Target, a cupin domain-containing protein: MSNLFSNDDFSGTIDIAPGVRTRVLTRGSLMFSLVEIDDGAESPIHHHPEVQMGLVLEGAFERRQGDEVKILREGDGFYVPPDVPHGGRAIGGRCRILDVFSPPRDRYAKESETA

Starting binder, a nanobody of 118 residues: QVQLQESGGGLVQAGGSLRLSCAGSGRFNSSFILAWFRQAPGKEREFVSSIAYSGDYPVYRDSVKGRFTIARDNAANAVYLQMNSLKPEDTAVYYCAAFDYDIGQYYWGQGTQVTVSS

Folding the sequences together gives this model.
């Protein structure tokens, strides 16, 4: 098994919300989640025990986290402590975000198969 | 199990208005997010608008913001899309969707044609 992987090693598409989907890959205690958000679509406010760090890869994302709201652009990121409410929406076009979870999200575990 | 049926599509001149309706056969519960998508010939289906159970926080794709208004009526088990200031590029089949957030499952309507002539 190689610890160098390609895009094709990610899971099939997992629908998260209308116009929001992800593909995931797990190695050890870390999970990557490549999120794609259609123009104007929203990831609803939610929370989970897994810590999360994310980075905007493409487009702009209006992020809501705790009591904060901020527009994040390509190269901007965020950190989510356990159970802090968070969400947001794509603005001005499609948005793509890399999320990292630790430990891997239970919600995605059945969908994140690694060969 | 939710079944959805759209209505209100048709032919309209640019600058005109249409109101789409979508009736559900099952009761929408708090886990559902209601949405409209559209698909023009030769293009992929694209997100238009969504609204959560509370109805307090609708979202829109940028190109329709200010022109389209989504509303849900939980008592009538319905969602609506008011489309104003229509443009030829709004021409598409419009699909109603219900998304069960708890299980990650879409339920789709059959679609209704909207044609905007110049």
């Amino acid at each position: 098994m190689s610890n160098l992987f390609s895009n094709d090693d990610f899971s099939g598409t997992i629908d998260i919300a209308p116009g929001v989907r992800t593909r995931v890959l797990t190695r050890g205690s870390l999970m990557f989640s490549l999120v794609e958000i259609d123009d104007g679509a929203e990831s609803p406010i939610h929370h989970h025990p897994e810590v999360q760090m994310g980075l905007v890869l493409e487009g702009a994302f209006e992020r809501r986290q705790g009591d904060e709201v901020k527009i994040l652009r390509e190269g901007d990121g965020f950190y989510v402590p356990p159970d802090v409410p968070h969400g947001g929406r794509a603005i001005g076009g499609r948005c793509r975000i890399l999320d990292v979870f630790s430990p891997p999200r239970d919600r995605y575990a059945k969908e994140s198969e690694t060969a | 199990q939710v079944q959805l049926q759209e209505s209100g599509g048709g032919l309209v001149q640019a600058g005109g208005s249409l109101r789409l309706s979508c009736a559900g056969s099952g009761r929408f519960n708090s886990s559902f997010i209601l949405a409209w998508f559209r698909q023009a010939p030769g293009k992929e289906r694209e997100f238009v608008s969504s609204i959560a159970y509370s109805g307090d926080y609708p979202v829109y794709r940028d190109s329709v913001k200010g022109r389209f208004t989504i509303a849900r009526d939980n008592a009538a088990n319905a969602v609506y899309l008011q489309m104003n200031s229509l443009k030829p590029e709004d021409t598409a089949v419009y699909y109603c969707a219900a998304f069960d957030y708890d299980i990650g499952q879409y339920y789709w309507g059959q679609g209704t044609q909207v044609t905007v002539s110049s």

The site centres on target residues Asp15 to Gly19, where a strand runs into a loop at Pro18, and extends to Asp38 through Pro44, Arg89 and Arg107. Binder residues Ile33, Ala35, Phe37, Phe47, Phe99 and Tyr106 gather around the proline, while the binder's Arg61 forms a salt bridge with target Asp39. Numbering is sequential along each chain and follows no antibody scheme. All structures and binding effects are predictions from modelled interfaces, not measurements.

The first candidate, I33F with Y101S, is predicted to bind more tightly than the starting design. In CDR1, Phe33 keeps the contact with target Pro18 and also reaches Pro44. In CDR3, Ser101 gives up the tyrosine's contact with Pro44 and one hydrogen bond to target Arg107, but its backbone still bonds to that arginine. The new ring may take over the covering of Pro44, although neither mutation is tested alone. This becomes the working design.

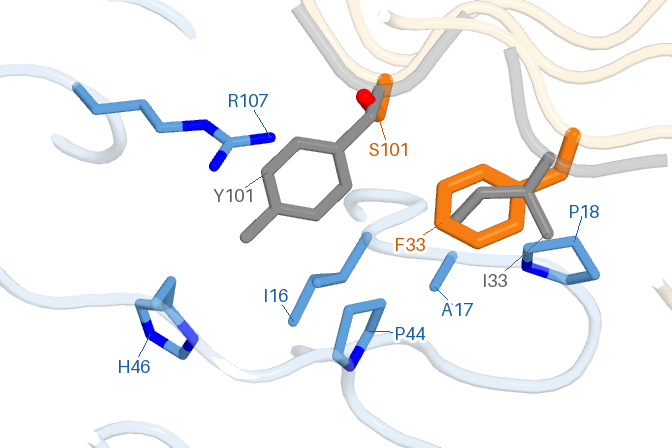
I33F and Y101S near target Pro18, Pro44 and Arg107, with old side chains in gray, new ones in orange and target residues in blue. Only one of the repeated predictions is pictured each time, with dashes for its possible hydrogen bonds; a bond that most other predictions lack is treated as absent in the text.

The F99V variant looks, in the model, like a far worse binder than the working design. Binder Phe99 lies against target Asp15, Ile16, Ala17 and Pro18, and with valine no reliable pose emerges. Removing the ring may leave a gap that the surrounding residues, as they stand, cannot close.

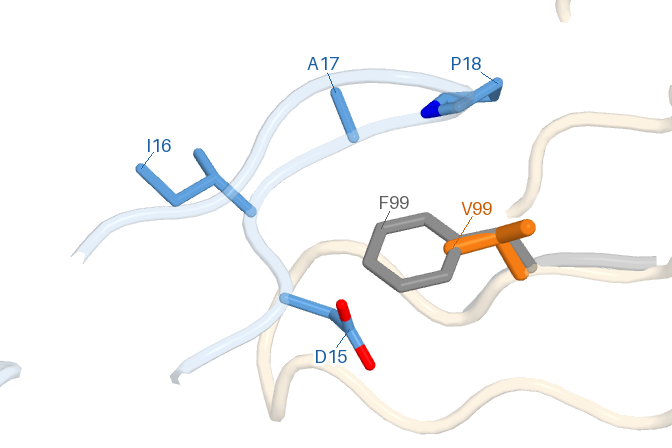
F99V beside target Asp15, Ile16, Ala17 and Pro18.

Bearing F99V and Q105R, the binder is expected to hold the target far less strongly. Binder Gln105 has no consistent target contact, and the candidate cannot be placed with confidence, so the arginine shows no sign of compensating for F99V.

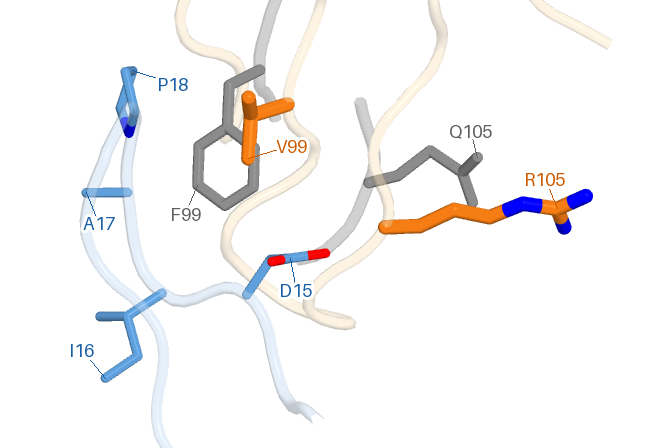
F99V and Q105R with target Asp15 through Pro18.

For F99V with I103E, computed affinity is greatly diminished versus the working design. Binder Ile103 only grazes target Glu111, so the main contacts at stake are those of Phe99. The pose is again uncertain, as with F99V alone.

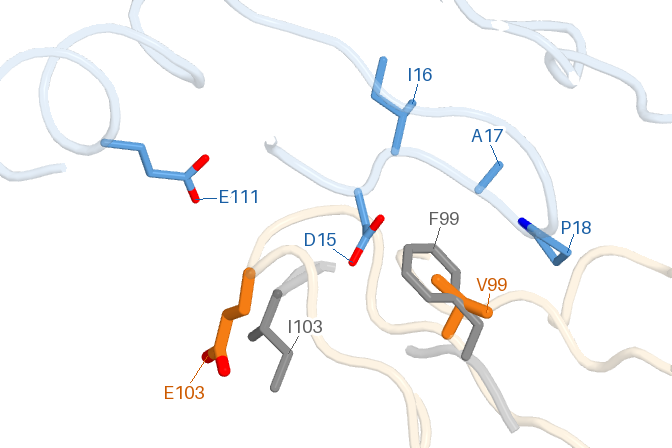
F99V and I103E with target Asp15 through Pro18 and Glu111.

Y106T is predicted to leave the binder holding the target far less tightly. Binder Tyr106 rests against target Asp15 and Pro18 and hydrogen-bonds to the backbone of Ala17 and Gly19, whereas threonine makes just a hydrogen bond to Asp15. In this setting, that bond seems a poor exchange for the bulk of the ring.

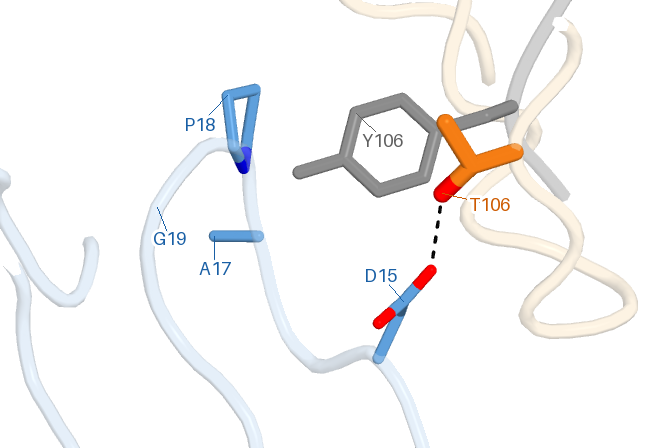
Y106T beside target Asp15, Ala17, Pro18 and Gly19.

Once G104I is introduced, the modelled interaction weakens sharply. Binder Gly104 only brushes target Asp15. Isoleucine presses against it, but the binder's Tyr106 loses its hydrogen bond to target Gly19. A bulky side chain in place of flexible glycine may disturb the shape of CDR3.

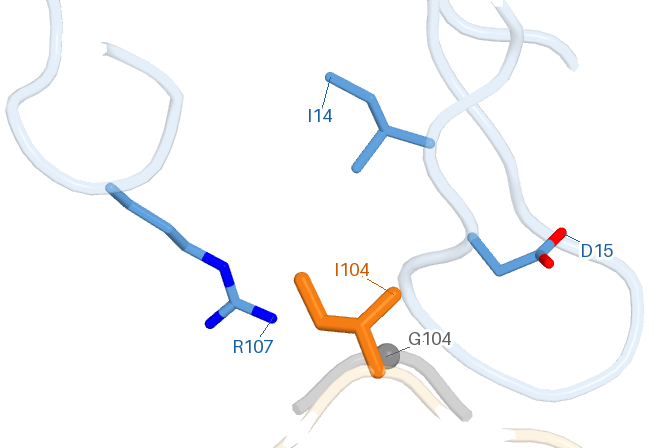
G104I near target Ile14, Asp15 and Arg107.

F99M with Y106E is predicted to bind far more loosely than the working design. Both CDR3 rings that touch target Asp15 and Pro18 are removed, and no dependable pose results. Glutamate could be repelled by Asp15, but its effect cannot be separated from that of the flexible methionine.

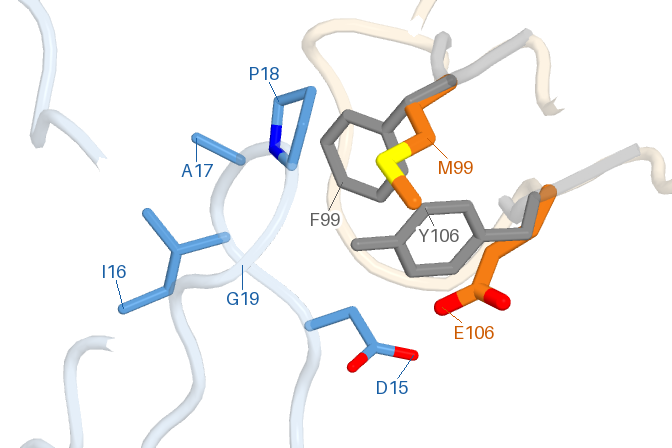
F99M and Y106E, laid onto the working design's pose, with target Asp15 through Gly19.

The variant carrying I103E and Y106T looks like a much worse binder in the prediction. Binder residue 103 stays marginally in touch with target Glu111, and Thr106 again trades the tyrosine's contacts for a hydrogen bond to target Asp15. Y106T alone is enough to account for the loss.

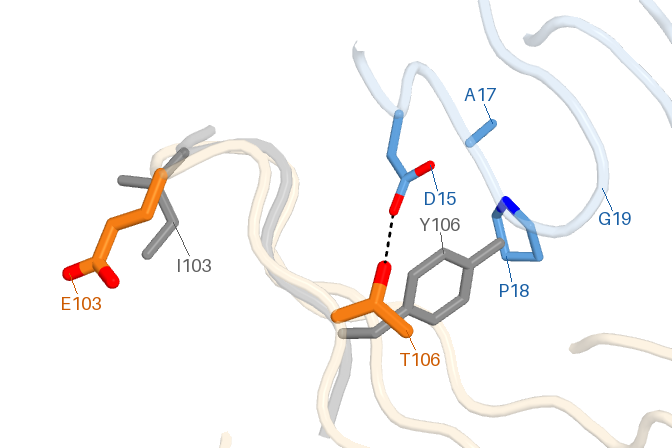
I103E and Y106T with target Asp15, Ala17, Pro18 and Gly19.

Bearing I103E alone, the binder is expected to bind with about unchanged strength. Its faint contact with target Glu111 disappears, which suggests that this position contributes little. The mutation is not carried forward.

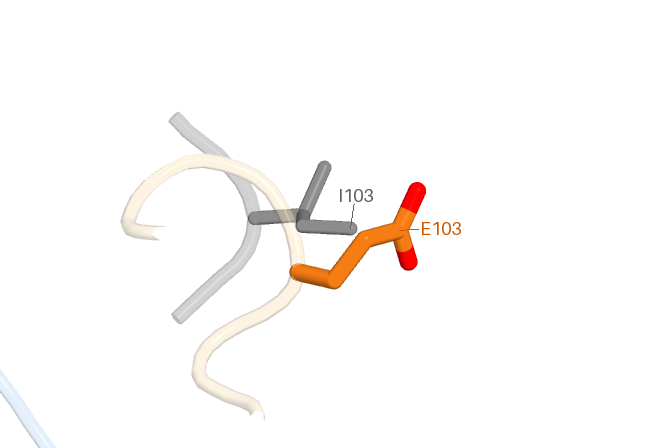
I103E, with no target residue close enough to be drawn.

For F33L with F99Y, predicted affinity falls far below that of the working design. Leucine removes the binder ring spanning target Pro18 and Pro44, while tyrosine adds a hydroxyl to the ring lying along Asp15 to Pro18. Either could spoil the fit, and the pose is too uncertain to show which.

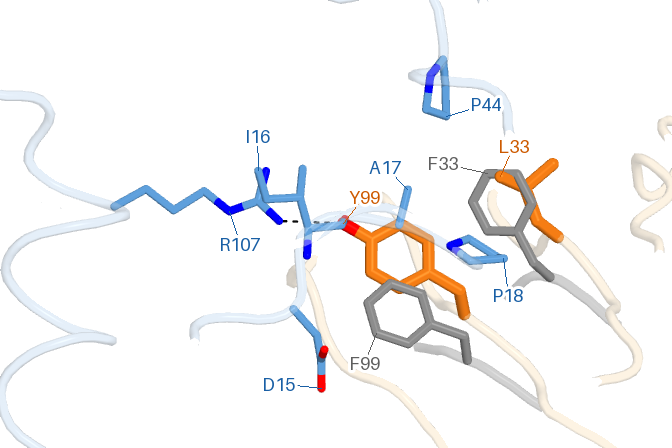
F33L and F99Y with target Asp15 through Pro18, Pro44 and Arg107.

S101I and Y106N together are expected to leave the binder attached far less tightly. Binder Ser101 bonds to target Arg107 through its backbone, which isoleucine could in principle also do. The loss of the ring at 106 is a plausible cause, given Y106T, but there is no trustworthy pose to support this.

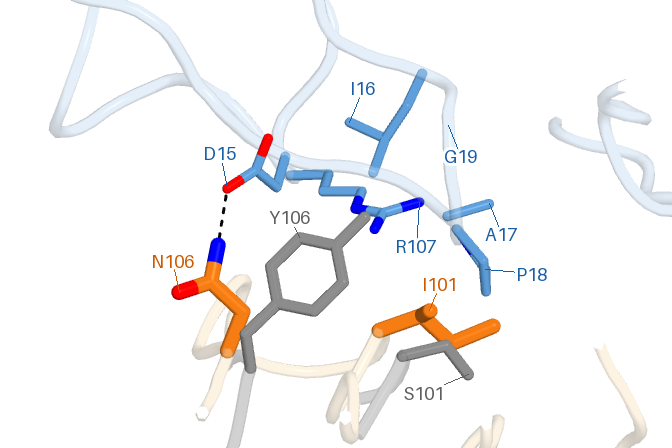
S101I and Y106N with target Asp15 through Gly19 and Arg107.

Once Y106F is introduced, the modelled interaction persists at about the same strength. Phenylalanine still lies against target Asp15, but loses the Pro18 contact and the hydrogen bonds to Ala17 and Gly19. Those bonds therefore appear dispensable, and ring bulk seems to matter more in this setting. The working design keeps Tyr106.

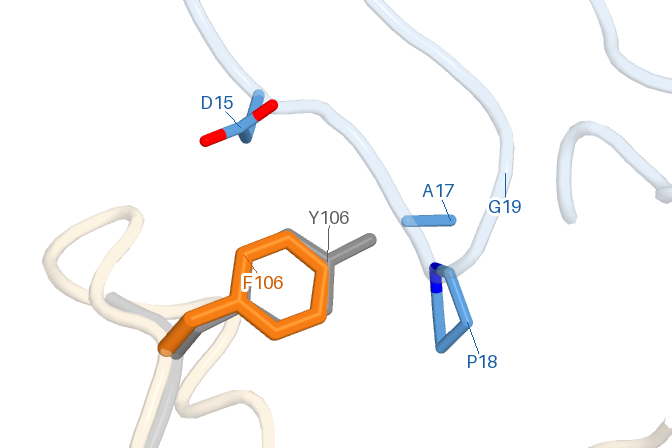
Y106F beside target Asp15, Ala17, Pro18 and Gly19.

F99V with Y106T is predicted to bind more tightly than the working design. Binder Val99 touches target Asp15, Ala17 and Pro18, giving up Ile16. Thr106 sheds the tyrosine's contacts but hydrogen-bonds to Asp15 through both side chain and backbone. The binder's Gly104 gains a backbone-to-backbone hydrogen bond with Asp15, and its Phe33 reaches Ala17. In the framework, Asp62 no longer sits near the like charge of target Asp39, although some packing on Asp39 and Ala41 is lost.

Each mutation alone is strongly unfavorable, so the gain belongs to the pair. One reading is that either remaining ring holds CDR3 away from the target strand, whereas shrinking both lets the backbones meet. Both mutations enter the working design.

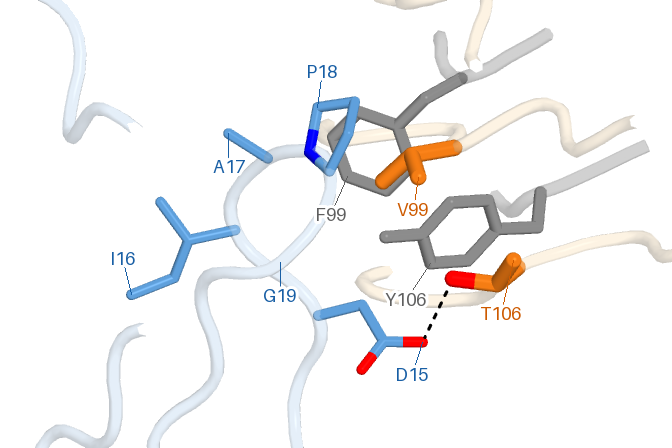
F99V and Y106T beside target Asp15 through Gly19.

The G55V variant looks, in the model, like a better binder than this working design. Neither glycine nor valine at this CDR2 position makes a lasting target contact, but the binder's nearby Tyr57 gains a hydrogen bond to target Glu42. Valine may act indirectly, by favoring a loop shape that positions the tyrosine. The mutation is kept.

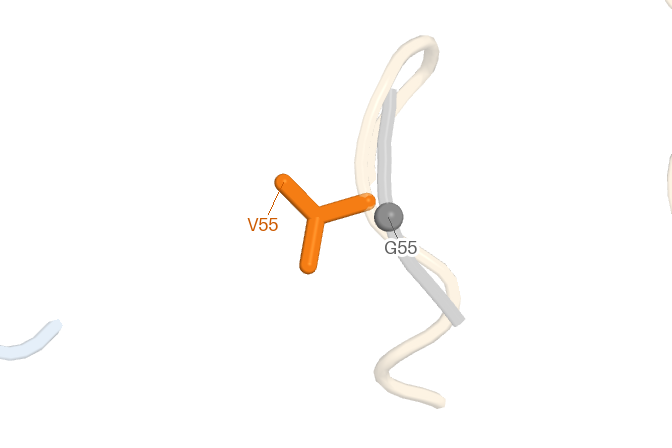
G55V, with no target residue near enough to be shown.

Bearing G104L, the binder is predicted to bind less strongly. Leucine reaches target Ile14, Arg107 and Tyr108, but the backbone hydrogen bonds from binder positions 104 and 106 to target Asp15 are lost. The binder's Val99 also parts from Asp15, and its Phe33 from Ala17. As with isoleucine, the added packing seems not to repay the disturbance to CDR3, and Gly104 stays.

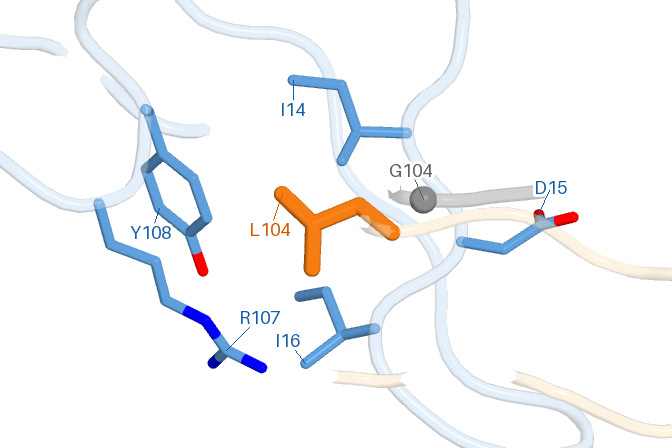
G104L near target Ile14, Asp15, Arg107 and Tyr108.

For V99S with Q105P, computed affinity is greatly diminished. Serine removes the nonpolar side chain that meets target Asp15, Ala17 and Pro18. Binder Gln105 hardly contacts Asp15, but proline would constrain the backbone between the two residues that bond to it. No pose is well defined, and either mutation could be responsible.

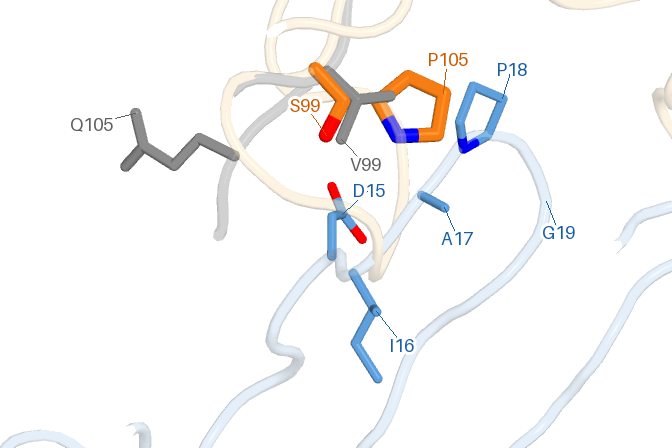
V99S and Q105P, laid onto the working design's pose, with target Asp15 through Gly19.

The best design overall carries I33F, G55V, F99V, Y101S and Y106T. Its interface is modelled with confidence, and it is predicted to bind far better than the starting design.

Final sequence: QVQLQESGGGLVQAGGSLRLSCAGSGRFNSSFFLAWFRQAPGKEREFVSSIAYSVDYPVYRDSVKGRFTIARDNAANAVYLQMNSLKPEDTAVYYCAAVDSDIGQTYWGQGTQVTVSS

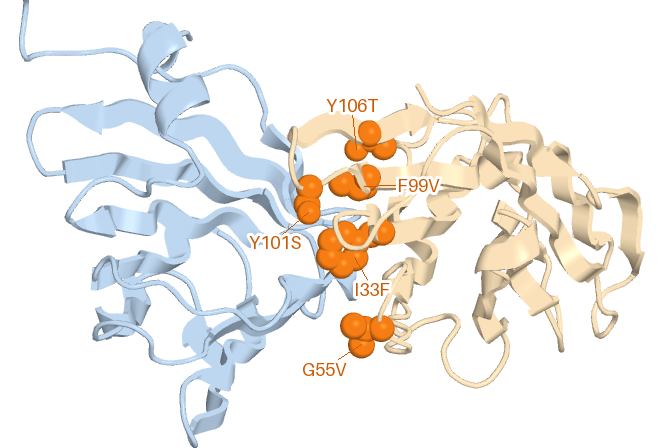
The final complex, with the target in pale blue, the binder in pale orange and side chains that differ from the start as orange spheres.

The predictions favor a binder that surrounds target Pro18 with a largely nonpolar pocket, here Phe33, Ala35, Phe37, Phe47, Ser50 and Val99, and brings its CDR3 backbone against target Asp15. Binder positions 99 and 106 are best chosen together: phenylalanine at 99 is compatible with tyrosine or phenylalanine at 106, valine with threonine does better, and the mixed pairs tried do far worse. Position 104 favors glycine, and valine at 55 appears to help indirectly. Around the rim, polar contacts join binder Tyr57 to target Glu42, Arg61 to Asp39, Asp62 to Arg89 and the backbone of Ser101 to Arg107. The predictions argue against bulk at 104 and against shrinking only one of the two CDR3 rings. More tentatively, since these appear only alongside other mutations, they disfavor serine, methionine or tyrosine at 99, proline at 105, and glutamate or asparagine at 106.